# Reshaping an antibody Fv against a polyhydroxyalkanoic acid synthase

The target was a protein annotated as a polyhydroxyalkanoic acid synthase from unclassified Deltaproteobacteria, possibly just one domain of it.

Target sequence: MPTLSRERVHNMSLDKAKETVEGIVEDVRQTYPMLVSNVEWNRDRTSAKVTGKMFKGDFTVNDTKVSIVLNLSLLAKPFMGKVEKRIDDKLVEYFG

Starting Fv: VH: EVQLVESGGGLVKPGGSLKLSCAASGFTFDKYQMSWVRQTPEKRLEWVAMIIDDFGFTYYPDSVKGRFTISRDNAKNTLYLQMSSLRSEDTAMYYCARFNVRRGLQYWGQGTLVTVSA VL: DIQMTQSPASQSASLGESVTITCLASQTVGTYLAWYQQKPGKSPQLLIYAASKLADGVPSRFSGSGSGTKFSFKISSLQAEDFVSYYCQQNHGGRGTFGGGTKLEIK

This is the structural model for those sequences.
Amino acid sequence: MPTLSRERVHNMSLDKAKETVEGIVEDVRQTYPMLVSNVEWNRDRTSAKVTGKMFKGDFTVNDTKVSIVLNLSLLAKPFMGKVEKRIDDKLVEYFG
Amino acid sequence: EVQLVESGGGLVKPGGSLKLSCAASGFTFDKYQMSWVRQTPEKRLEWVAMIIDDFGFTYYPDSVKGRFTISRDNAKNTLYLQMSSLRSEDTAMYYCARFNVRRGLQYWGQGTLVTVSA
Amino acid sequence: DIQMTQSPASQSASLGESVTITCLASQTVGTYLAWYQQKPGKSPQLLIYAASKLADGVPSRFSGSGSGTKFSFKISSLQAEDFVSYYCQQNHGGRGTFGGGTKLEIK
């Protein structure tokens, strides 16, 4: 499976960063409802698994960083460059 | 300034076809989701097509599914709505709008009138 | 599709009064709800997004509240230019259906 990984330093409080990641995950779910099958948060809401037929994604946040690891199916491979661009754009939109 | 300018409206007979265009400027067009929204003579607002980006994801309500096709040309900063099998209930002002799932329809064009009449 | 029921369809009020308009969604839309103003002969203009956040340049006499299925939009201290039409829209999942609208008329 093709894998895309991004990490971004943030200067937010952990609570604000968690809220921001929750917003990103929910906005993704609402933008691409046919692609996202499931969203599963850990108890303290510092990580989420976002899955669908064409991908498996892991979002994590700690005191200093937000991280995204995305595993794309072979069907999604031709779209990797566009996916990379969208992720980079979203990180800028939400984290500055 | 963000500008959206619709064109291509006019009078058409039932069963006919018409293609609307929306010229976009003042923003990075391919970064944004776009929508067509119509306003009927009764002043009801109805979304009729949404295009998320150039991945090819589009959405339509049942009332136009199979008859309307939204598309975009990112190189020309232009949004399109191909309408076919037109009916009298498709008579409306058609607006192009920039969509964001968080913000809704932040920018609207001035609209182009489509009249479907025998 | 998610049905949006907006009420009232029309409302009369005087300058300086307050009015409240409501929208009910047939299923939860979280806070993915917007409110628009439409002046005669013009396209709609965004006033409120994310159920309660003012769009840029919108006067503070406009406000929104609610989440899930029930939403309210309030105009405090009505001005002459406010006697126009208002619409809610759910922005959930790219299938953004509108309420039926409310025409606000001066008494």

The site spanned two helical stretches, around Asp27 to Thr31 and Phe79 to Tyr94, and a loop from Tyr32 to Leu35. Numbering is sequential along each chain; antibody residues are marked VH or VL, and unmarked residues are the target's. Each trial modified the best design so far, the incumbent, and was compared with it. All structures and outcomes were computed, and none was tested experimentally.

## Trial 1

VH Gln106 to Asp changed a residue with no steady target contact, and VL Gly93 to Leu changed one whose backbone hydrogen-bonded to Gln30. The variant was expected to be a much weaker binder. It could not be placed reliably on the target, leaving the cause unclear.

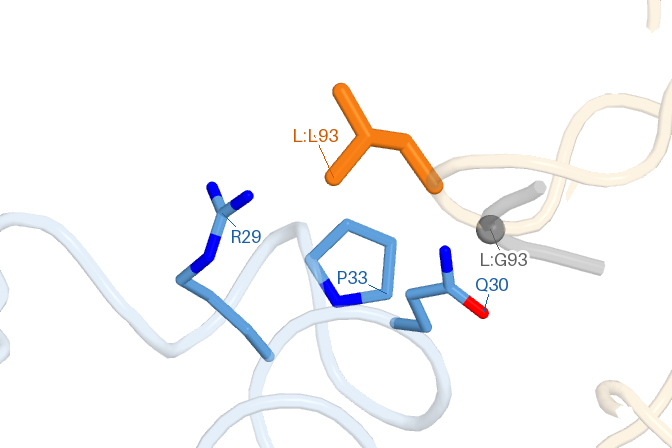
VL Gly93 to Leu near Arg29, Gln30 and Pro33, with the old side chain gray, the new one orange and target residues blue. Here and below, any dashes link polar atoms that lie close in one sampled model; a bond that most other predictions lack is treated as absent in the text.

## Trial 2

VH Asp53 to Gly, VH Asp54 to Ser and VH Arg102 to Ser removed charged side chains. VH Asp53 had bonded to Tyr32 and Arg86, VH Asp54 had paired with Lys82 and Arg86, and VH Arg102 with Asp27. A much weaker binder was expected. No dependable complex emerged, plausibly because so much charge pairing went at once.

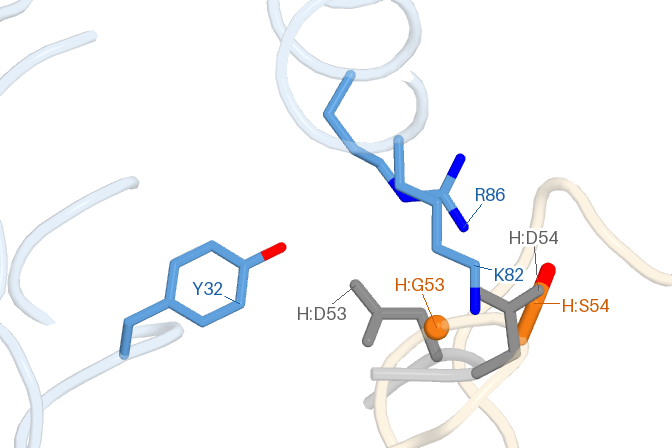
VH Asp53 to Gly and VH Asp54 to Ser, overlaid on the earlier pose beside Tyr32, Lys82 and Arg86.

## Trial 3

VH Ile52 to Leu and VH Phe57 to Tyr altered CDR-H2 residues that both lay against Tyr32, and against Thr31 and Leu35 respectively. The result was expected to be about as strong a binder as the incumbent, which stayed. VH Leu52 touched Tyr32 and Met34, and VH Tyr57 touched Met34 and Leu35. This hydrophobic patch apparently tolerated similar side chains.

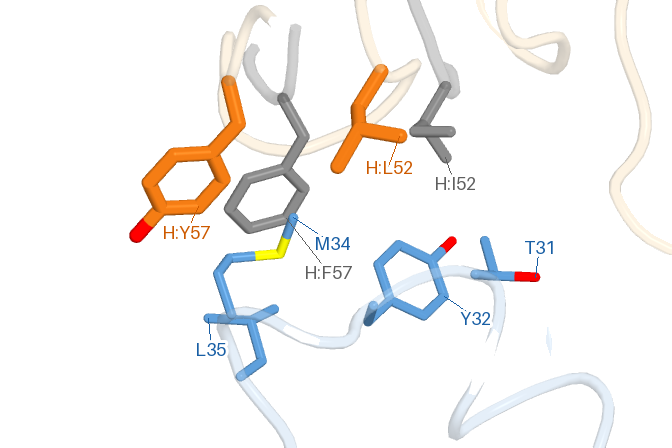
VH Ile52 to Leu and VH Phe57 to Tyr among Thr31, Tyr32, Met34 and Leu35.

## Trial 4

VL Tyr32 to Trp was combined with VL Gly94 to Ser. The tyrosine had rested on Glu26, Asp27 and Gln30 and hydrogen-bonded to Asp27, while the glycine grazed Gln30. This pair was expected to give a weaker binder. The tryptophan kept only Glu26, the serine added nothing, and VH Asp54 lost its salt bridge to Lys82. The larger ring probably fitted this polar surface poorly.

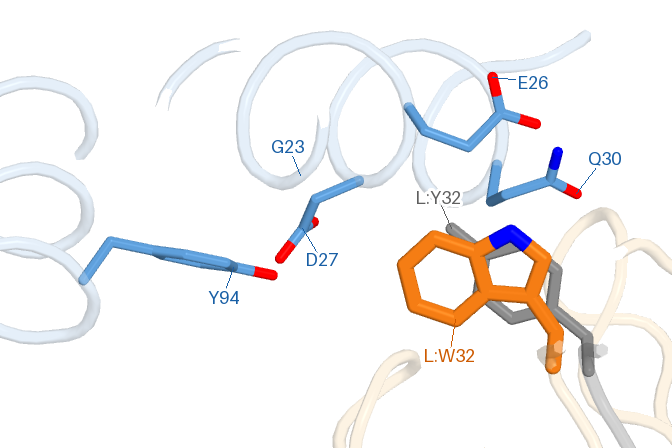
VL Tyr32 to Trp near Glu26, Asp27 and Gln30.

## Trial 5

VH Asp54 to Gly removed the partner of Lys82 and Arg86, while VL Tyr32 to Arg replaced the ring beside Asp27. The expectation was a far weaker binder, with no credible placement. Arginine could in principle suit Asp27, but its effect was inseparable from that of stripping VH position 54 bare.

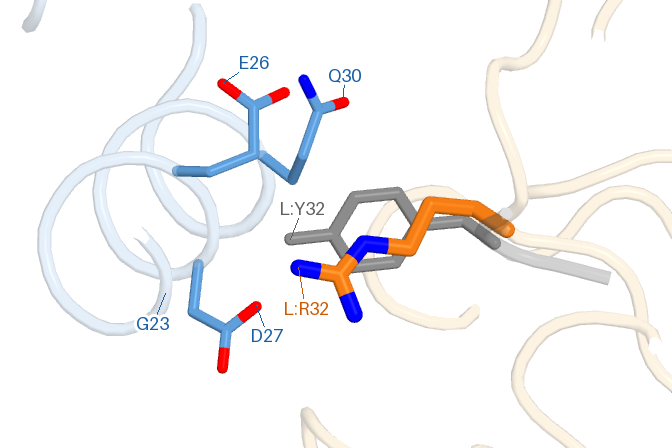
VL Tyr32 to Arg, overlaid on the earlier pose near Glu26, Asp27 and Gln30.

## Trial 6

VH Asp53 to Phe and VH Asp54 to Ile made both acidic partners of Arg86 hydrophobic. This variant was expected to be a much weaker binder. Its position on the target was uncertain, perhaps because Arg86 was left facing bulky groups with no countercharge.

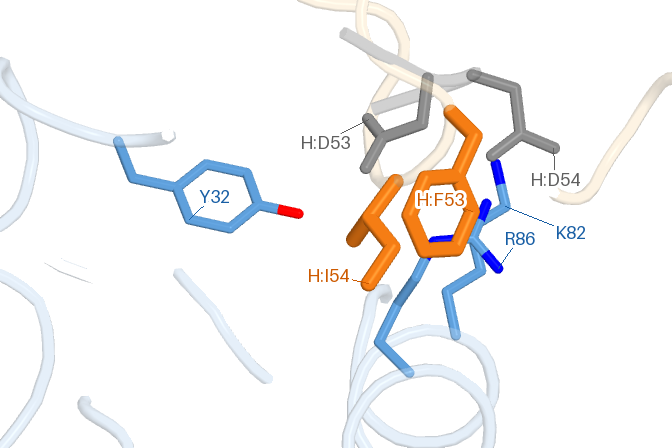
VH Asp53 to Phe and VH Asp54 to Ile, overlaid on the earlier pose beside Tyr32, Lys82 and Arg86.

## Trial 7

VH Phe55 to Pro replaced a ring lying against Phe79 and Lys82, and VH Val101 to Gly removed a side chain touching Asp27 and Gln30. A far weaker binder was expected, and no reliable complex formed. Both substitutions sacrificed packing surface and could have changed loop shape.

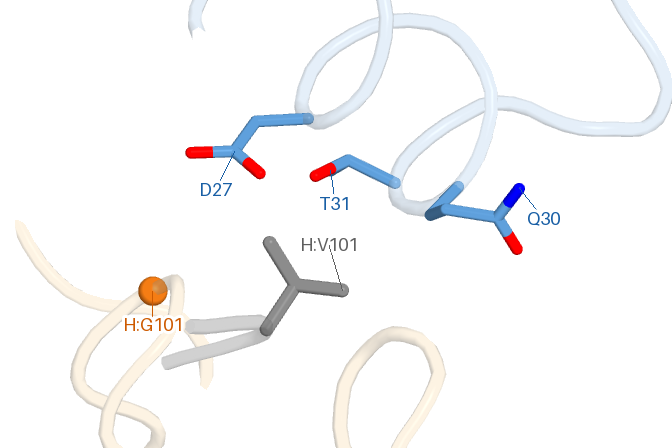
VH Val101 to Gly, overlaid on the earlier pose near Asp27, Gln30 and Thr31.

## Trial 8

VH Ile52 to Pro, VH Asp53 to His and VH Tyr59 to Trp all fell in CDR-H2. The first two positions had engaged Tyr32, along with Thr31 and Arg86 respectively; VH Tyr59 had bonded to the Thr31 backbone and covered Pro33 and Met34. The variant was expected to be a weaker binder. It had no trustworthy pose; a distorted loop or the missing carboxylate could have been responsible.

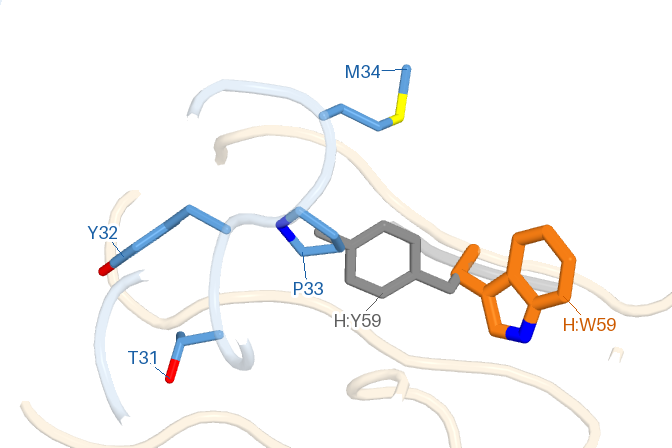
VH Tyr59 to Trp, overlaid on the earlier pose beside Thr31, Tyr32, Pro33 and Met34.

## Trial 9

VH Phe57 to Trp enlarged the ring against Tyr32 and Leu35, and VL Tyr32 to Phe removed a hydroxyl beside Asp27. Together they were expected to make a much weaker binder. Without a reliable complex, crowding at the loop could not be distinguished from lost hydrogen bonding.

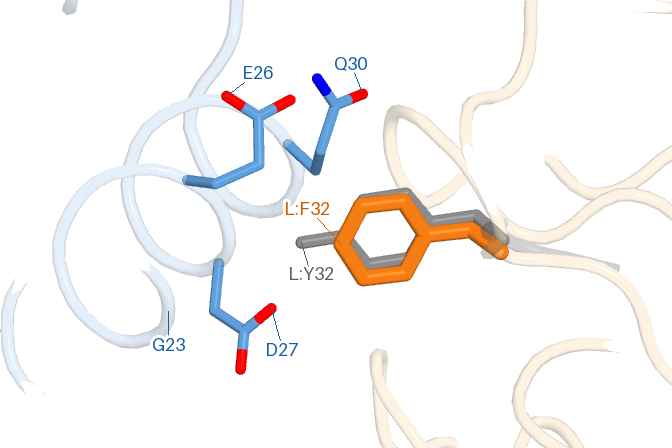
VL Tyr32 to Phe, overlaid on the earlier pose near Glu26, Asp27 and Gln30.

## Trial 10

VL Asn91 to His, at a position without steady contact, accompanied VL Gly93 to Leu, at the backbone bond to Gln30. The variant was expected to be a stronger binder and became the incumbent.

VL Leu93 kept that bond and packed against Gln30 and Pro33, while VL His91 only brushed Gln30. VH Arg102 gained a hydrogen bond to Tyr94, although VL Tyr32 lost its bonds to Asp27 and VL His92 its bond to Gln30. The leucine's added packing probably helped. Since trial 1 also contained it, either VH Asp106 did the harm there or the leucine needed VL His91.

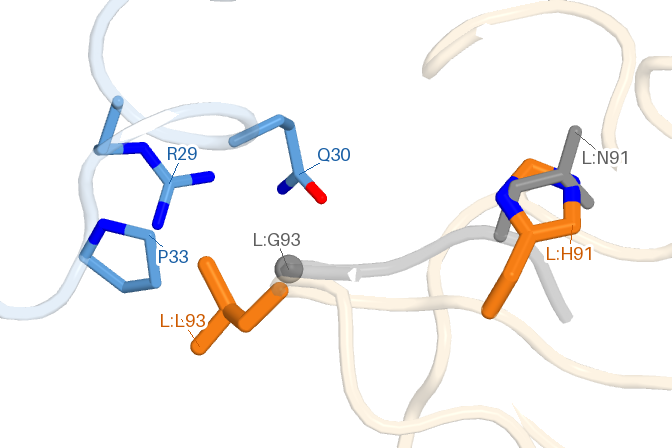
VL Gly93 to Leu and VL Asn91 to His near Arg29, Gln30 and Pro33.

## Trial 11

The substitutions were VH Phe55 to Pro, VH Val101 to Ile and VL Tyr32 to Phe. VH Phe55 had been nestled among Tyr32, Phe79, Lys82, Val83 and Arg86; VH Val101 had touched Gln30 and Thr31, and VL Tyr32 had touched Glu26 and Gln30. A much weaker binder was expected, with no settled pose. The proline, shared with trial 7, was the likeliest culprit.

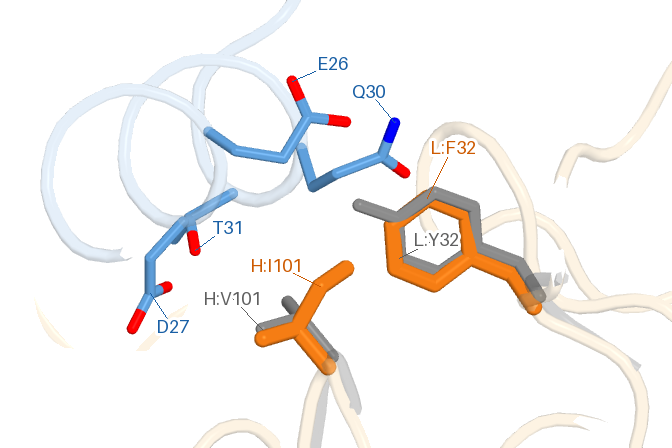
VH Val101 to Ile and VL Tyr32 to Phe, overlaid on the earlier pose near Glu26, Asp27, Gln30 and Thr31.

## Trial 12

VH Tyr59 to Gly removed the ring over Pro33 and Met34, and VL Tyr32 to Phe removed the hydroxyl now bonded to Glu26. The variant was expected to be an equally strong binder, or nearly so, and was not retained. VH Gly59 made no steady contact, while VL Phe32 still lay against Glu26 and Gln30. Neither the lost ring nor the hydroxyl seemed essential here.

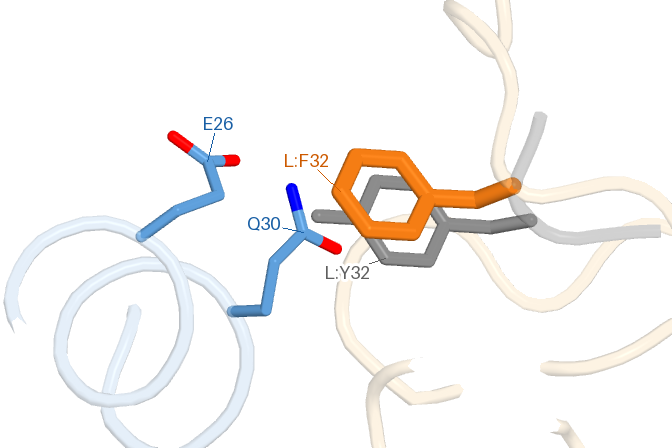
VL Tyr32 to Phe beside Glu26 and Gln30.

## Trial 13

VH Lys31 to Glu reversed a charge that skirted Lys85, Arg86 and Asp89. With it came VH Asn100 to His, at a position lacking steady contact, and VL Gly94 to Asn, at the edge of Gln30. A stronger binder was expected, and all three were carried forward.

VH Glu31 formed a salt bridge with Lys85, despite sitting near the like-charged Asp89. VH His100 hydrogen-bonded to Glu93, and VL Asn94 to the backbone of Gln30 and Thr31. Each offered a new polar contact, so none could take sole credit.

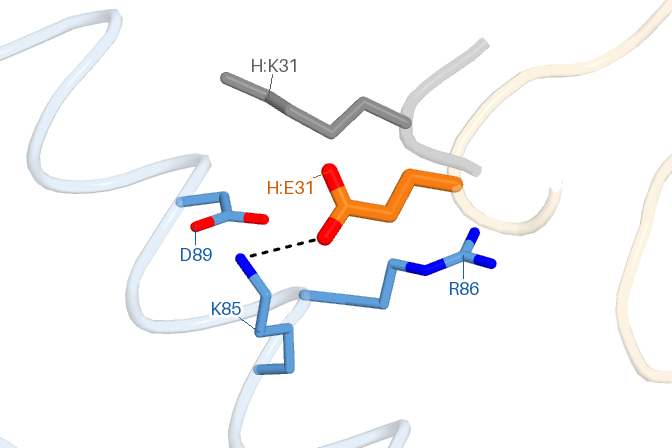
VH Lys31 to Glu near Lys85, Arg86 and Asp89.

## Trial 14

VH Asp54 to Leu gave up salt bridges to Lys82 and Arg86, and VL Tyr32 to Lys replaced a ring that touched Glu26 and Gln30 and bonded to Asp27. This design was expected to be a stronger binder and took over as incumbent.

VH Leu54 packed against Tyr32, Lys82 and Arg86. VL Lys32 paired with Asp27, while VH Arg102 lost its bonds to Asp27 and Tyr94, and VH His100 its bond to Glu93. Leucine probably exploited the aliphatic stems of the basic residues while VH Asp53, missing in trial 6, still supplied the countercharge.

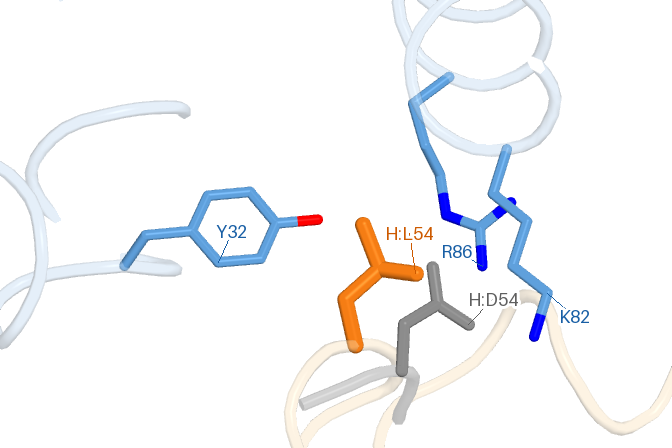
VH Asp54 to Leu among Tyr32, Lys82 and Arg86.

## Trial 15

VH Gln33 to His changed a residue grazing Thr31, and VL Lys32 to Tyr undid the salt bridge to Asp27. A binder of similar strength was expected, so the incumbent remained. VH His33 packed against Thr31, VL Tyr32 hydrogen-bonded to Asp27, and VH Arg102 recovered its bonds to Asp27 and Tyr94. Asp27 could apparently be satisfied in either arrangement.

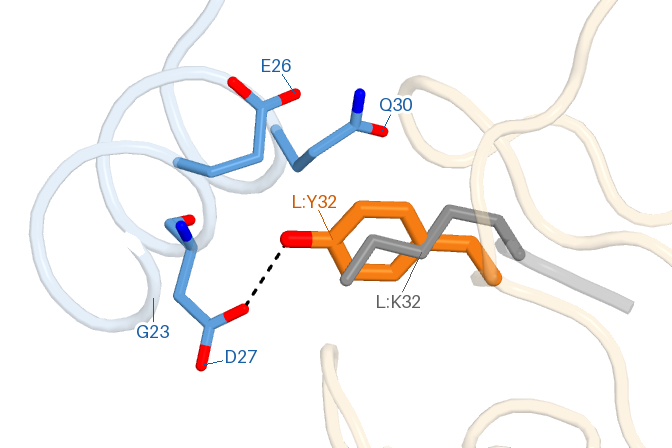
VL Lys32 to Tyr near Glu26, Asp27 and Gln30.

## Trial 16

VH Asp53 to Asn neutralized a partner of Arg86, VH Phe55 to Ala removed the ring against Leu35 and Phe79, and VL Leu93 to Asp put a charge against Gln30 and Pro33. The variant was expected to be a far weaker binder. It could not be positioned reliably, and any of these changes might explain that.

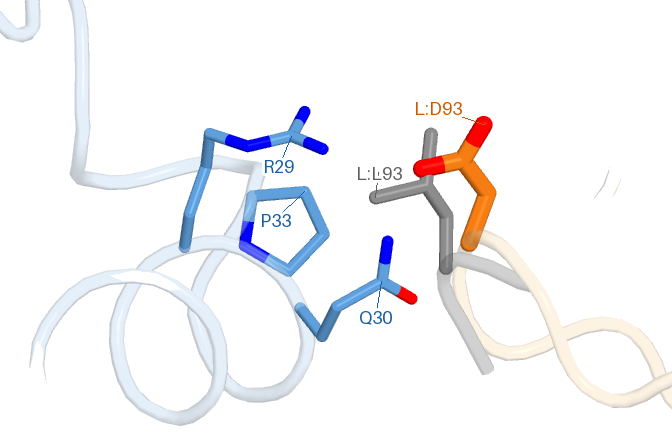
VL Leu93 to Asp, overlaid on the earlier pose near Arg29, Gln30 and Pro33.

## Trial 17

VH Leu54 to Asp restored the acid where leucine had touched Tyr32, Lys82 and Arg86, alongside VL Gly96 to Val, which had no steady contact. A weaker binder was expected. VH Asp54 paired with Arg86 and took over the Tyr32 hydrogen bond from VH Asp53, while VH Ile52 lost its packing on Tyr32. This suggested that leucine fitted better, although VL Val96, still out of contact, might have acted indirectly.

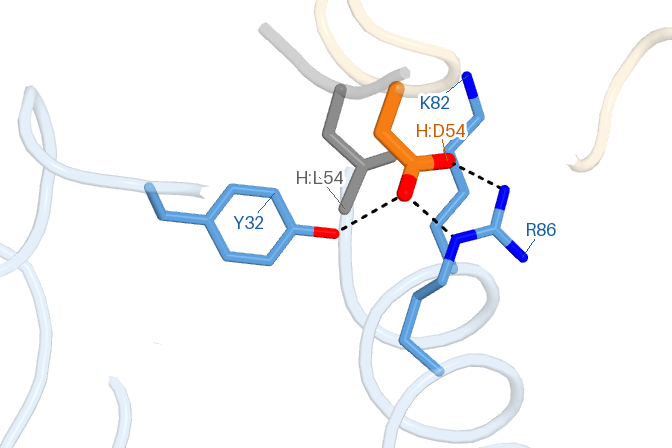
VH Leu54 to Asp beside Tyr32, Lys82 and Arg86.

## Trial 18

VH Asp53 to Arg reversed the charge bonded to Tyr32 and Arg86, and VL Leu93 to Thr shortened the side chain against Gln30 and Pro33. The result was expected to be a much weaker binder, with no convincing pose. Repulsion from Arg86 was a plausible cause, though the threonine may have contributed.

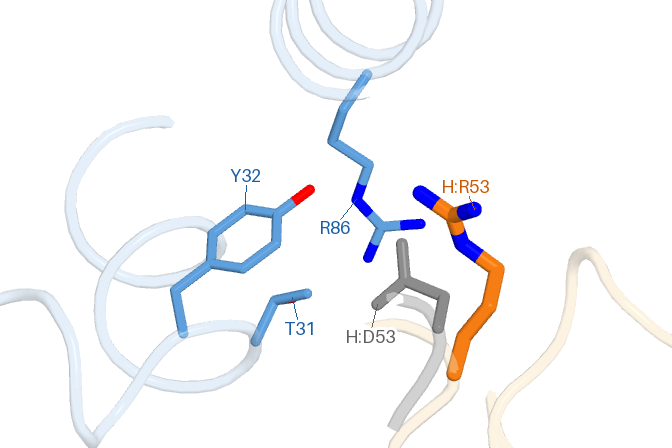
VH Asp53 to Arg near Thr31, Tyr32 and Arg86.

## The final design and what the predictions favored

The best design came from trial 14 and carried VH Glu31, Leu54 and His100 with VL Lys32, His91, Leu93 and Asn94. Its interface was confidently modelled, and it was expected to be a much stronger binder than the starting Fv.

Final Fv: VH: EVQLVESGGGLVKPGGSLKLSCAASGFTFDEYQMSWVRQTPEKRLEWVAMIIDLFGFTYYPDSVKGRFTISRDNAKNTLYLQMSSLRSEDTAMYYCARFHVRRGLQYWGQGTLVTVSA VL: DIQMTQSPASQSASLGESVTITCLASQTVGTKLAWYQQKPGKSPQLLIYAASKLADGVPSRFSGSGSGTKFSFKISSLQAEDFVSYYCQQHHLNRGTFGGGTKLEIK

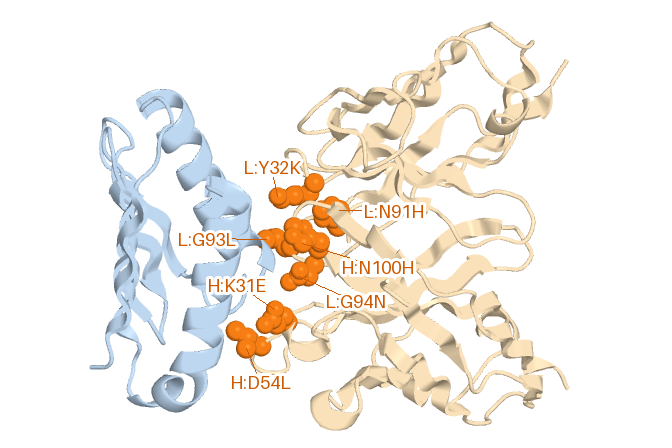
The whole final complex, with the target pale blue, the binder pale orange and side chains that differ from the start as orange spheres.

On the basic helix, the predictions favored acids at VH 53, facing Arg86 and Tyr32, and at VH 31, facing Lys85. Beside them they favored hydrophobic packing: leucine at VH 54, phenylalanine at VH 55 against Leu35 and Phe79, and isoleucine or leucine at VH 52 with phenylalanine or tyrosine at VH 57 along the target loop.

Around Asp27 and Gln30, they favored lysine or tyrosine at VL 32, valine at VH 101, leucine at VL 93 reaching Pro33, and hydrogen-bonding side chains at VL 92 and VL 94.

The clearest changes to avoid were replacing VH Asp53 or VH Phe55, which always accompanied loss of a reliable pose. Tryptophan at VL 32 or VH 57 and small polar residues at VL 93 also appeared only in designs predicted to be weaker. Because every substitution came with others, these preferences remained inferences from combinations.